Changes to a nanobody against a Clostridium PH domain-containing protein

The surface that the nanobody covers is a meeting of strands and helices, lined with tyrosines and aliphatic side chains and edged by loops. It belongs to a PH domain-containing protein from Clostridium, of which this sequence may be one domain. All structures and binding effects here are predictions, and none comes from an experiment.

Target sequence: MEGVELINEMPKATIKTNGIGGSHYSIGYFKLEGYGNTPIYIYRNSSPYLKIKLKDTYVFINGEKPDITKEYYGEIKEAIKR

Starting nanobody: QVQLVQSGGGLVQAGGSLRLSCAASVRDILILNAGWYRQAPGKQRELVADISVFRKINYADSGKGRFTISRDNAKNTVYLQMNRLKPEDTAVYYCHADYVYGGFEDAWGQGTQVTVSS

Numbering is sequential along each chain, with no antibody scheme. Every change is in the binder, mostly reaching the target through its loops CDR1, CDR2 and CDR3, and target residues are labelled as such. Each step is compared with the parent sequence, the best design so far, which stays unless replaced.

Step 1, Leu32→Ile/Phe54→His/Phe104→Val, is predicted to impair binding. In the parent, Leu32 of CDR1 rests against target Tyr41, Phe54 of CDR2 lies among target Ile61, Asn62, Gly63, Ile68 and Tyr72, and Phe104 of CDR3 covers target Gly28, Tyr29 and Pro39. The variant cannot be placed reliably, so the cause is unresolved.

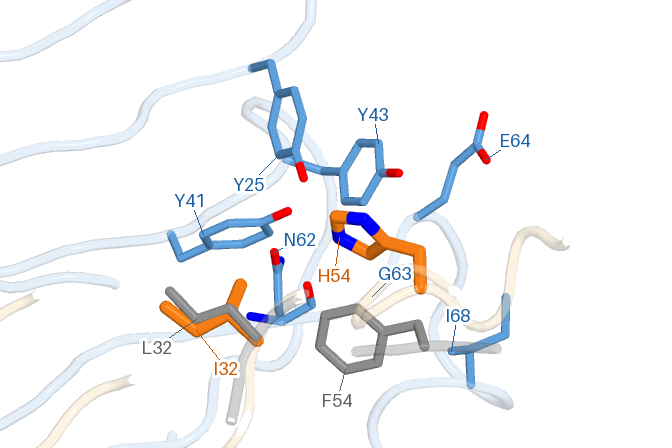
Phe54→His and Leu32→Ile, laid onto the parent's pose near target Tyr41, Tyr43 and Asn62, with old side chains gray, new ones orange and target residues blue. Throughout, dashed lines are the polar contacts of just the one model drawn; the text follows the consensus of the predictions, so the two can differ.

Step 2, Arg27→Lys/Phe54→Ala/Tyr101→Asp, scores far below the parent sequence, and its pose is uncertain. Arg27 of CDR1 bonds to target Met1 only through backbone atoms, and Tyr101 of CDR3 has no lasting contact. Losing the well-surrounded ring at 54 is therefore a plausible cause, though it is not isolated.

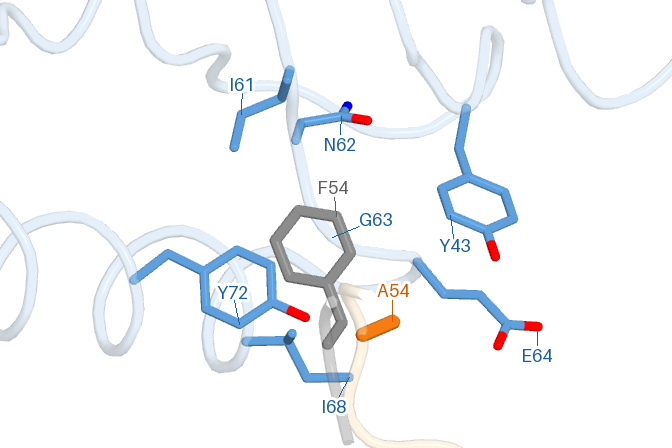
Phe54→Ala, with target Ile61, Asn62, Ile68 and Tyr72.

In step 3, Arg55→Gly/Val100→Ile/Tyr101→Arg/Gly103→Glu, predicted affinity falls sharply. Glycine cannot keep the salt bridge from Arg55 of CDR2 to target Glu75. In CDR3, isoleucine adds bulk where Val100 meets target Leu54 and Val59, and glutamate adds charge beside target Tyr29. No dependable pose emerges to show which matters.

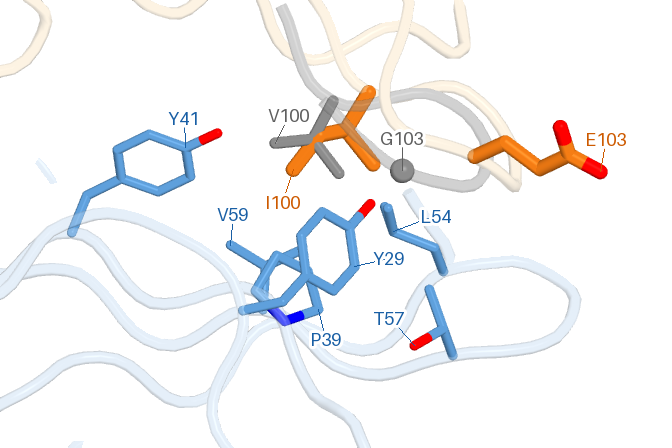
Val100→Ile and Gly103→Glu, with target Tyr29, Leu54 and Val59.

Step 4, Tyr101→Arg/Gly102→Ser/Phe104→Val, is predicted to be beneficial and becomes the parent sequence. All three lie in CDR3. Arg101 grazes target Leu54 and Thr57, and Ser102 meets target Asp56. Val104 gives up target Gly28 and Pro39 but keeps its contact and backbone hydrogen bond with target Tyr29. Elsewhere, binder Arg27 reaches target Arg82, Val53 gains a backbone bond to target Tyr72, and Leu30 leaves target Met1 and Tyr72. The gain may reflect this wider resettling.

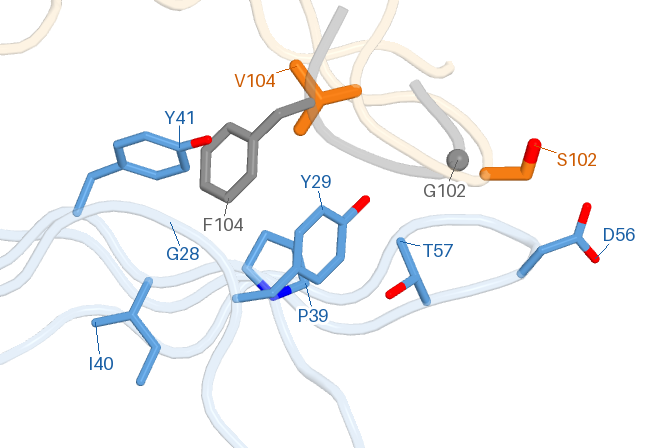
Phe104→Val and Gly102→Ser, with target Tyr29, Pro39 and Asp56.

Step 5, Ile29→Gln/Ser102→Lys/Val104→Tyr, is predicted to bind much more weakly. Ile29 of CDR1 only brushes target Met1 and Leu54. The other changes put larger side chains beside target Asp56 and Tyr29. Lysine could in principle pair with that aspartate, but the variant has no reliable pose, and the contacts leave the loss unexplained.

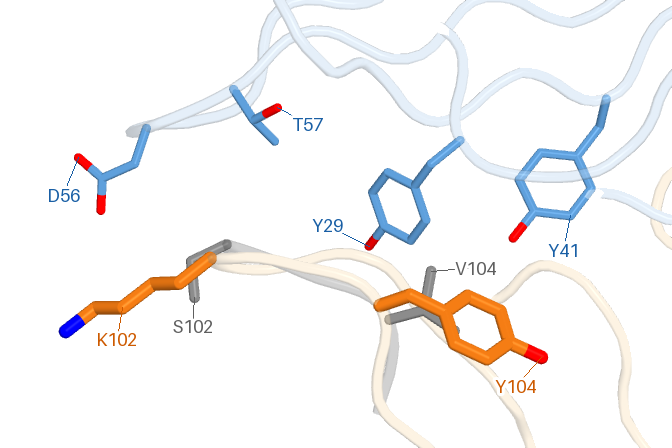
Val104→Tyr and Ser102→Lys, with target Tyr29 and Asp56.

With step 6, Leu32→Met/Val53→Phe/Phe54→Tyr, predicted affinity falls steeply. In the parent, Leu32 touches target Tyr41, Val53 of CDR2 sits against target Tyr41 and Ile61, and Phe54 now lies along target Ile27, Tyr41, Ile42 and Tyr43. Three longer side chains may crowd this shared patch, although the pose is too uncertain to tell.

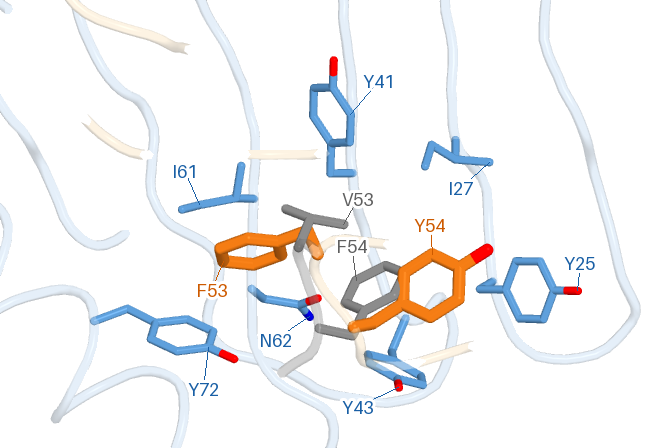
Phe54→Tyr and Val53→Phe, with target Tyr41, Tyr43 and Ile61.

Step 7, Leu30→Phe/Phe54→His/Asp98→Ser, scores far above the parent sequence and replaces it. The pose shifts. In CDR1, Leu30 touches target Ile52 and Val59, whereas Phe30 lies among target Met1, Ile61, Tyr72 and Ile76, a hydrophobic group suited to a broad ring. His54 keeps target Tyr41, Ile42 and Tyr43 and adds Tyr25, Gly63 and Glu64. Its ring nitrogens offer bonding that phenylalanine lacks, and it hydrogen bonds to target Asn62 and the backbones of target Tyr41, Tyr43 and Asn62.

Position 98 in CDR3 has no stable contact either way, and the backbone bond to target Met1 passes from binder Arg27 to Arg101. Positions 30 and 54 probably carry the gain, but their shares are unknown. His54 also appears in the lower-scoring step 1, so its value seems to depend on its company.

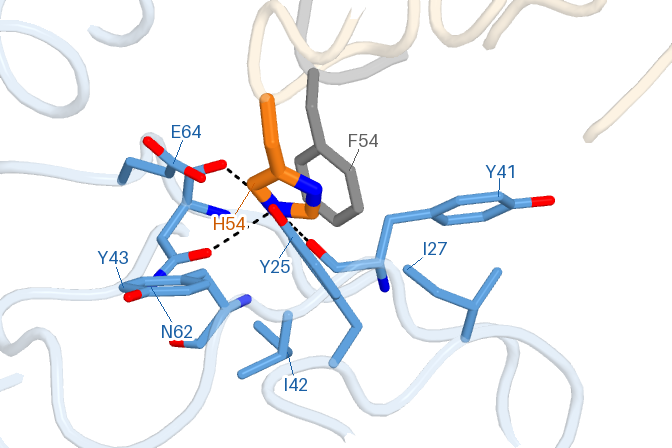
Phe54→His, with target Tyr25, Tyr41, Tyr43 and Asn62.

Step 8, Arg27→Gly/Ile29→Leu/Leu32→Ile/Asp106→Glu, is predicted to improve binding and is carried forward. Gly27 removes a positive side chain from beside target Arg82, which may ease repulsion. Leu29 skims target Met1 and Ala79 as before, Ile32 keeps target Tyr41, and position 106 in CDR3 stays out of steady contact. The clearest gain is indirect: binder Arg55 forms a salt bridge with target Glu64. The parent now holds all three changes of step 1, a reminder that background matters.

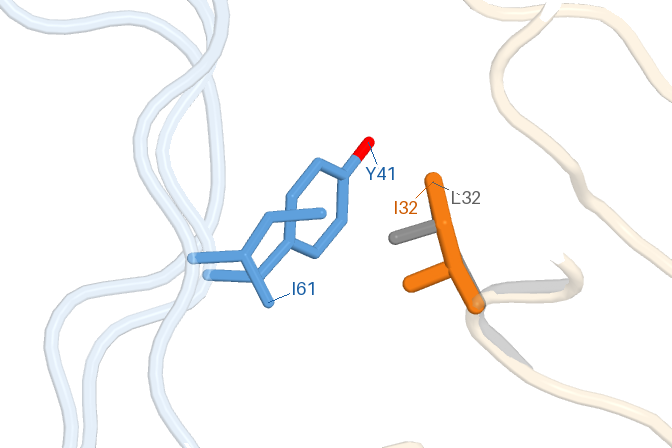
Leu32→Ile, with target Tyr41 and Ile61.

Step 9, Leu29→Ile/Ile32→Leu/Val53→Ile/His54→Phe, scores below the parent sequence. Contacts at 29 and 32 are unchanged, and Ile53 adds target Tyr41. Phe54 occupies much the same site as histidine but without its hydrogen bonds, and the bridge from binder Arg55 to target Glu64 disappears. Extra nonpolar contact apparently does not repay the polar losses.

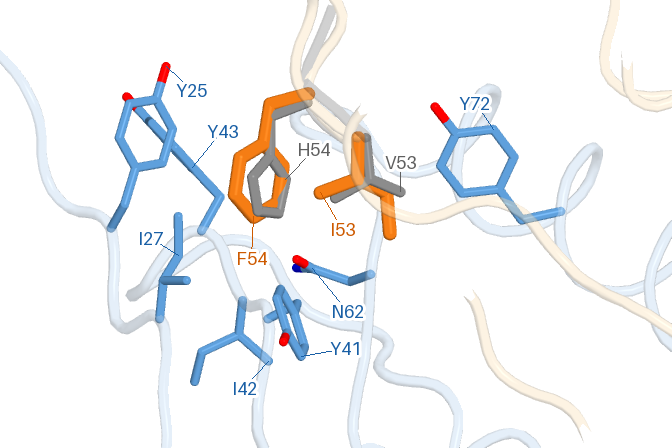
His54→Phe and Val53→Ile, with target Tyr41, Tyr43, Asn62 and Tyr72.

Step 10, Ile32→Asn/His54→Tyr/Arg55→Lys/Val104→Ala, is predicted to be strongly deleterious. Asparagine puts a polar group against the ring of target Tyr41, and alanine shortens Val104, which by now touches target Pro39, Tyr41 and Val59. Tyrosine cannot copy histidine's bonding geometry, while lysine does keep the charge at 55. With no trustworthy pose, these effects cannot be separated.

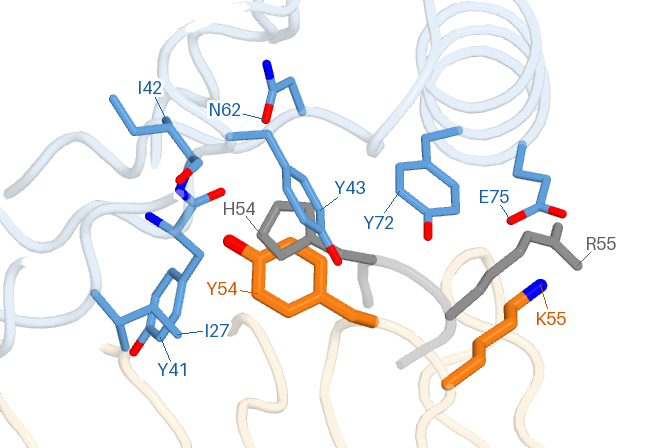
His54→Tyr and Arg55→Lys, with target Tyr41, Tyr43, Asn62 and Glu75.

In step 11, Leu29→Val/His54→Phe/Arg55→Gly, predicted affinity falls a long way. Val29 remains peripheral. Phe54 trades histidine's hydrogen bonds for a backbone bond to target Glu64, and Gly55 trades the salt bridge for one to target Tyr72. The pose shifts, drawing binder Phe30 off target Met1, Tyr72 and Ile76 and bringing binder Asp28 near the like charge of target Glu2. Both CDR1 and CDR2 appear to lose their hold.

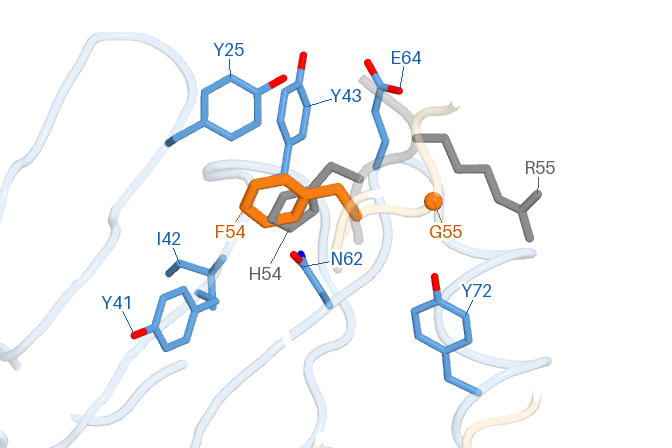
His54→Phe and Arg55→Gly, with target Tyr41, Asn62, Glu64 and Tyr72.

Step 12, His54→Tyr/Arg55→Phe/Lys56→Pro, is predicted to impair binding severely. Tyr54 touches target Ile27 and Tyr41 and bonds to Tyr43 of the target, but loses target Asn62. Phe55 meets target Tyr25 and Ile27 in place of the salt bridge, and Pro56 loses a faint contact with target Tyr25. Binder Val53 also loses its bond to target Tyr72. Bulky rings seem a poor exchange for the polar links of CDR2.

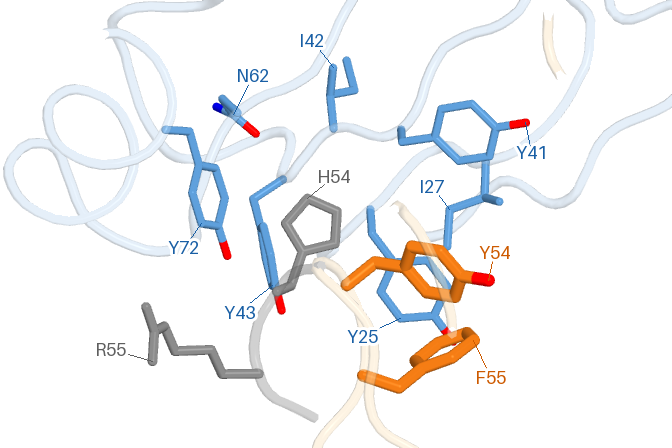
His54→Tyr and Arg55→Phe, with target Tyr25, Ile27, Tyr41 and Asn62.

Step 13, Phe30→Leu/Ile32→Leu/Val53→Leu/Val104→Phe, scores far below the parent sequence and cannot be placed with confidence. All four stay hydrophobic, but position 30 shrinks beside target Ile76, 53 grows beside target Ile61 and Tyr72, and 104 grows beside target Pro39. The starting design accommodates three of these residues, so the trouble may lie with Leu53 or with the combination.

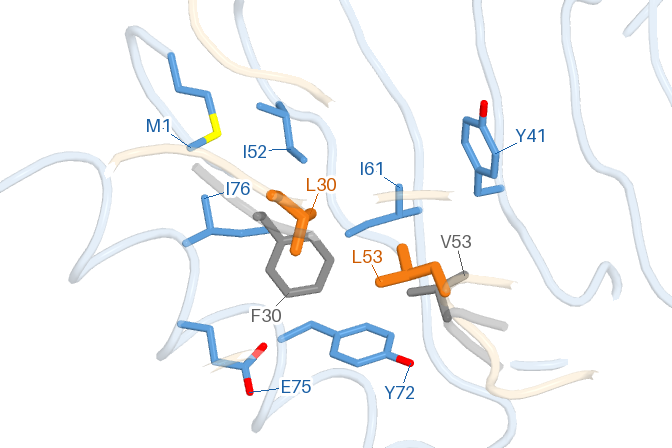
Phe30→Leu and Val53→Leu, with target Met1, Ile61, Tyr72 and Ile76.

Step 14, Phe30→Lys/Ile32→Val/Val100→Gly, is predicted to bind far more weakly. Lysine brings a charge to the hydrophobic site of Phe30, valine offers less to target Tyr41, and glycine removes the side chain that meets target Met1, Leu54 and Val59. The pose is uncertain, but lost nonpolar contact is a reasonable inference.

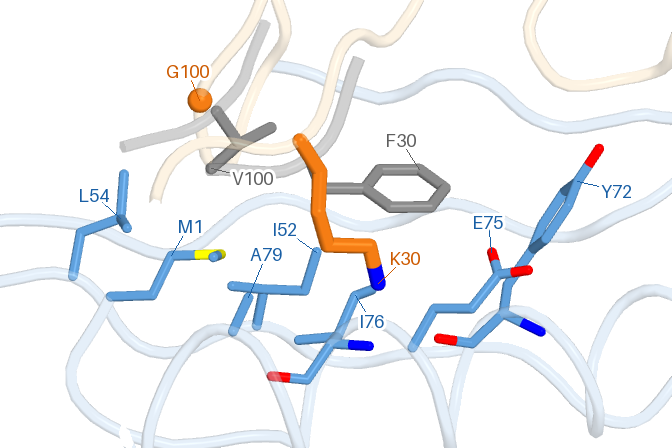
Phe30→Lys and Val100→Gly, laid onto the parent's pose near target Met1, Leu54, Tyr72 and Ile76.

Step 15, Phe30→Thr/Ile32→Ala/Ser102→Gly, brings a large fall in predicted affinity and no settled pose. Ser102 only grazes target Leu54 in the parent. The likelier cost is in CDR1, where threonine and alanine may be too short to cover target Ile61, Tyr72 and Tyr41.

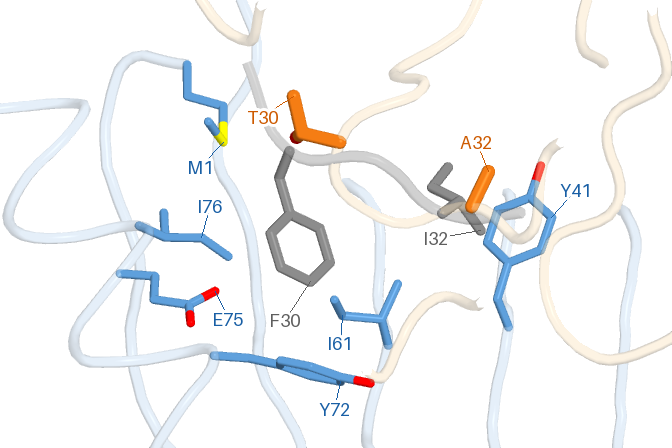
Phe30→Thr and Ile32→Ala, with target Tyr41, Ile61, Tyr72 and Ile76.

Step 16, Ile32→Leu/His54→Phe/Arg55→Gly, is predicted to be deleterious. Leu32 keeps target Tyr41 and Phe54 stays among the target's tyrosines, but histidine's hydrogen bonds and the bridge to target Glu64 are gone. Step 11 shares both CDR2 changes and fares worse, perhaps because Phe30 is displaced there and keeps its contacts here.

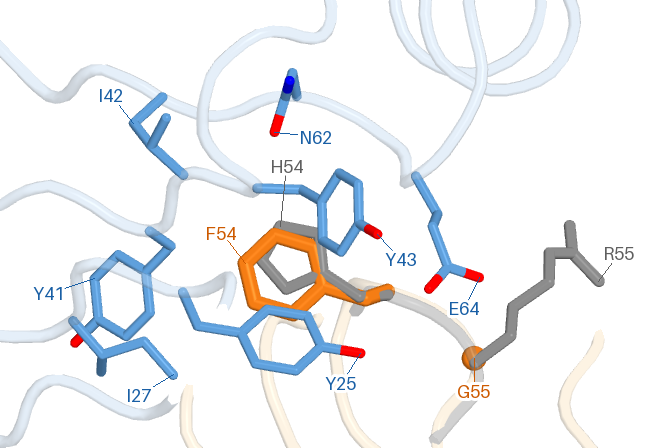
His54→Phe and Arg55→Gly, with target Tyr25, Tyr41, Asn62 and Glu64.

Step 17, Asp28→Leu/Phe30→Glu/Arg55→Tyr, scores far below the parent sequence. Asp28 of CDR1 is only in light contact with target Met1, Ala79 and Arg82. Glutamate brings a charge to the hydrophobic site at 30, near acidic target Glu75, and tyrosine cannot form a salt bridge with target Glu64. Either could hurt, but the pose is unresolved.

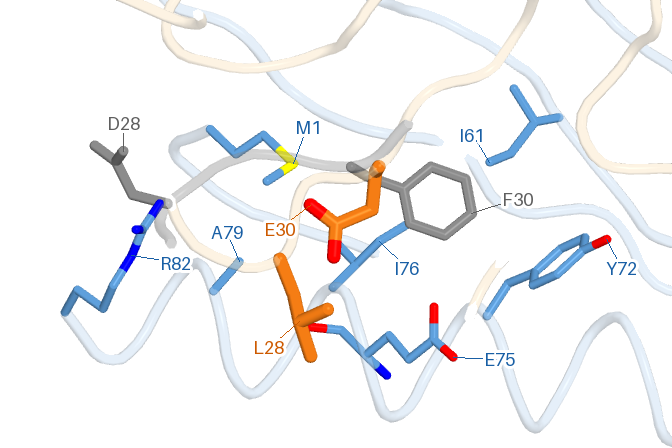
Phe30→Glu and Asp28→Leu, with target Met1, Tyr72, Glu75 and Arg82.

The best design is that of step 8, combining the changes of steps 4, 7 and 8. It is predicted to bind far more tightly than the starting nanobody, and its interface is modelled with confidence.

Final sequence: QVQLVQSGGGLVQAGGSLRLSCAASVGDLFIINAGWYRQAPGKQRELVADISVHRKINYADSGKGRFTISRDNAKNTVYLQMNRLKPEDTAVYYCHASYVRSGVEEAWGQGTQVTVSS

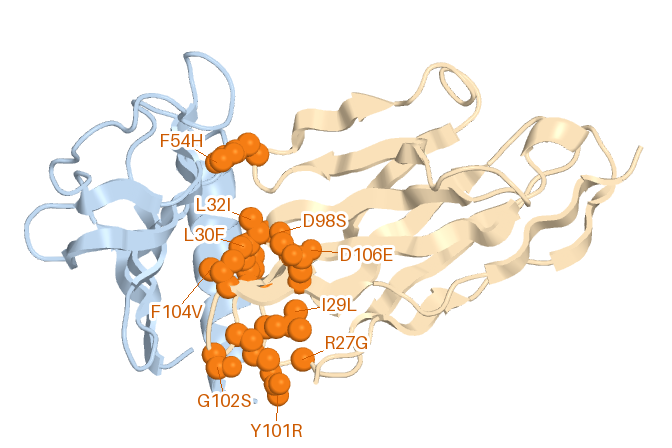
The whole final complex, with the target pale blue, the binder pale orange and side chains that differ from the start as orange spheres.

The predictions favor hydrophobic contact across this surface, with polar links at its edge. They favor phenylalanine at binder position 30, among target Met1, Ile61, Tyr72 and Ile76, and histidine at 54, where a compact ring can both lie against target Tyr25, Tyr41 and Tyr43 and hydrogen bond to target Asn62 and nearby backbone. Arginine at 55 supplies a positive partner for target Glu64.

Modest aliphatic side chains complete the binder's fit: Ile32 on target Tyr41, Val53 on target Ile61 and Tyr72, Val100 on target Met1, Leu54 and Val59, and Val104 on target Pro39, Tyr41 and Val59. Binder Arg101 adds a backbone bond to target Met1, and framework Asn73 bonds to target Glu75.

Once this arrangement is in place, the predictions disfavor small or charged residues at 30, small or polar ones at 32, larger ones at 53 and 104, phenylalanine or tyrosine at 54, and loss of Arg55. Every step combines changes, so these are inferred preferences, and no residue's contribution is established alone.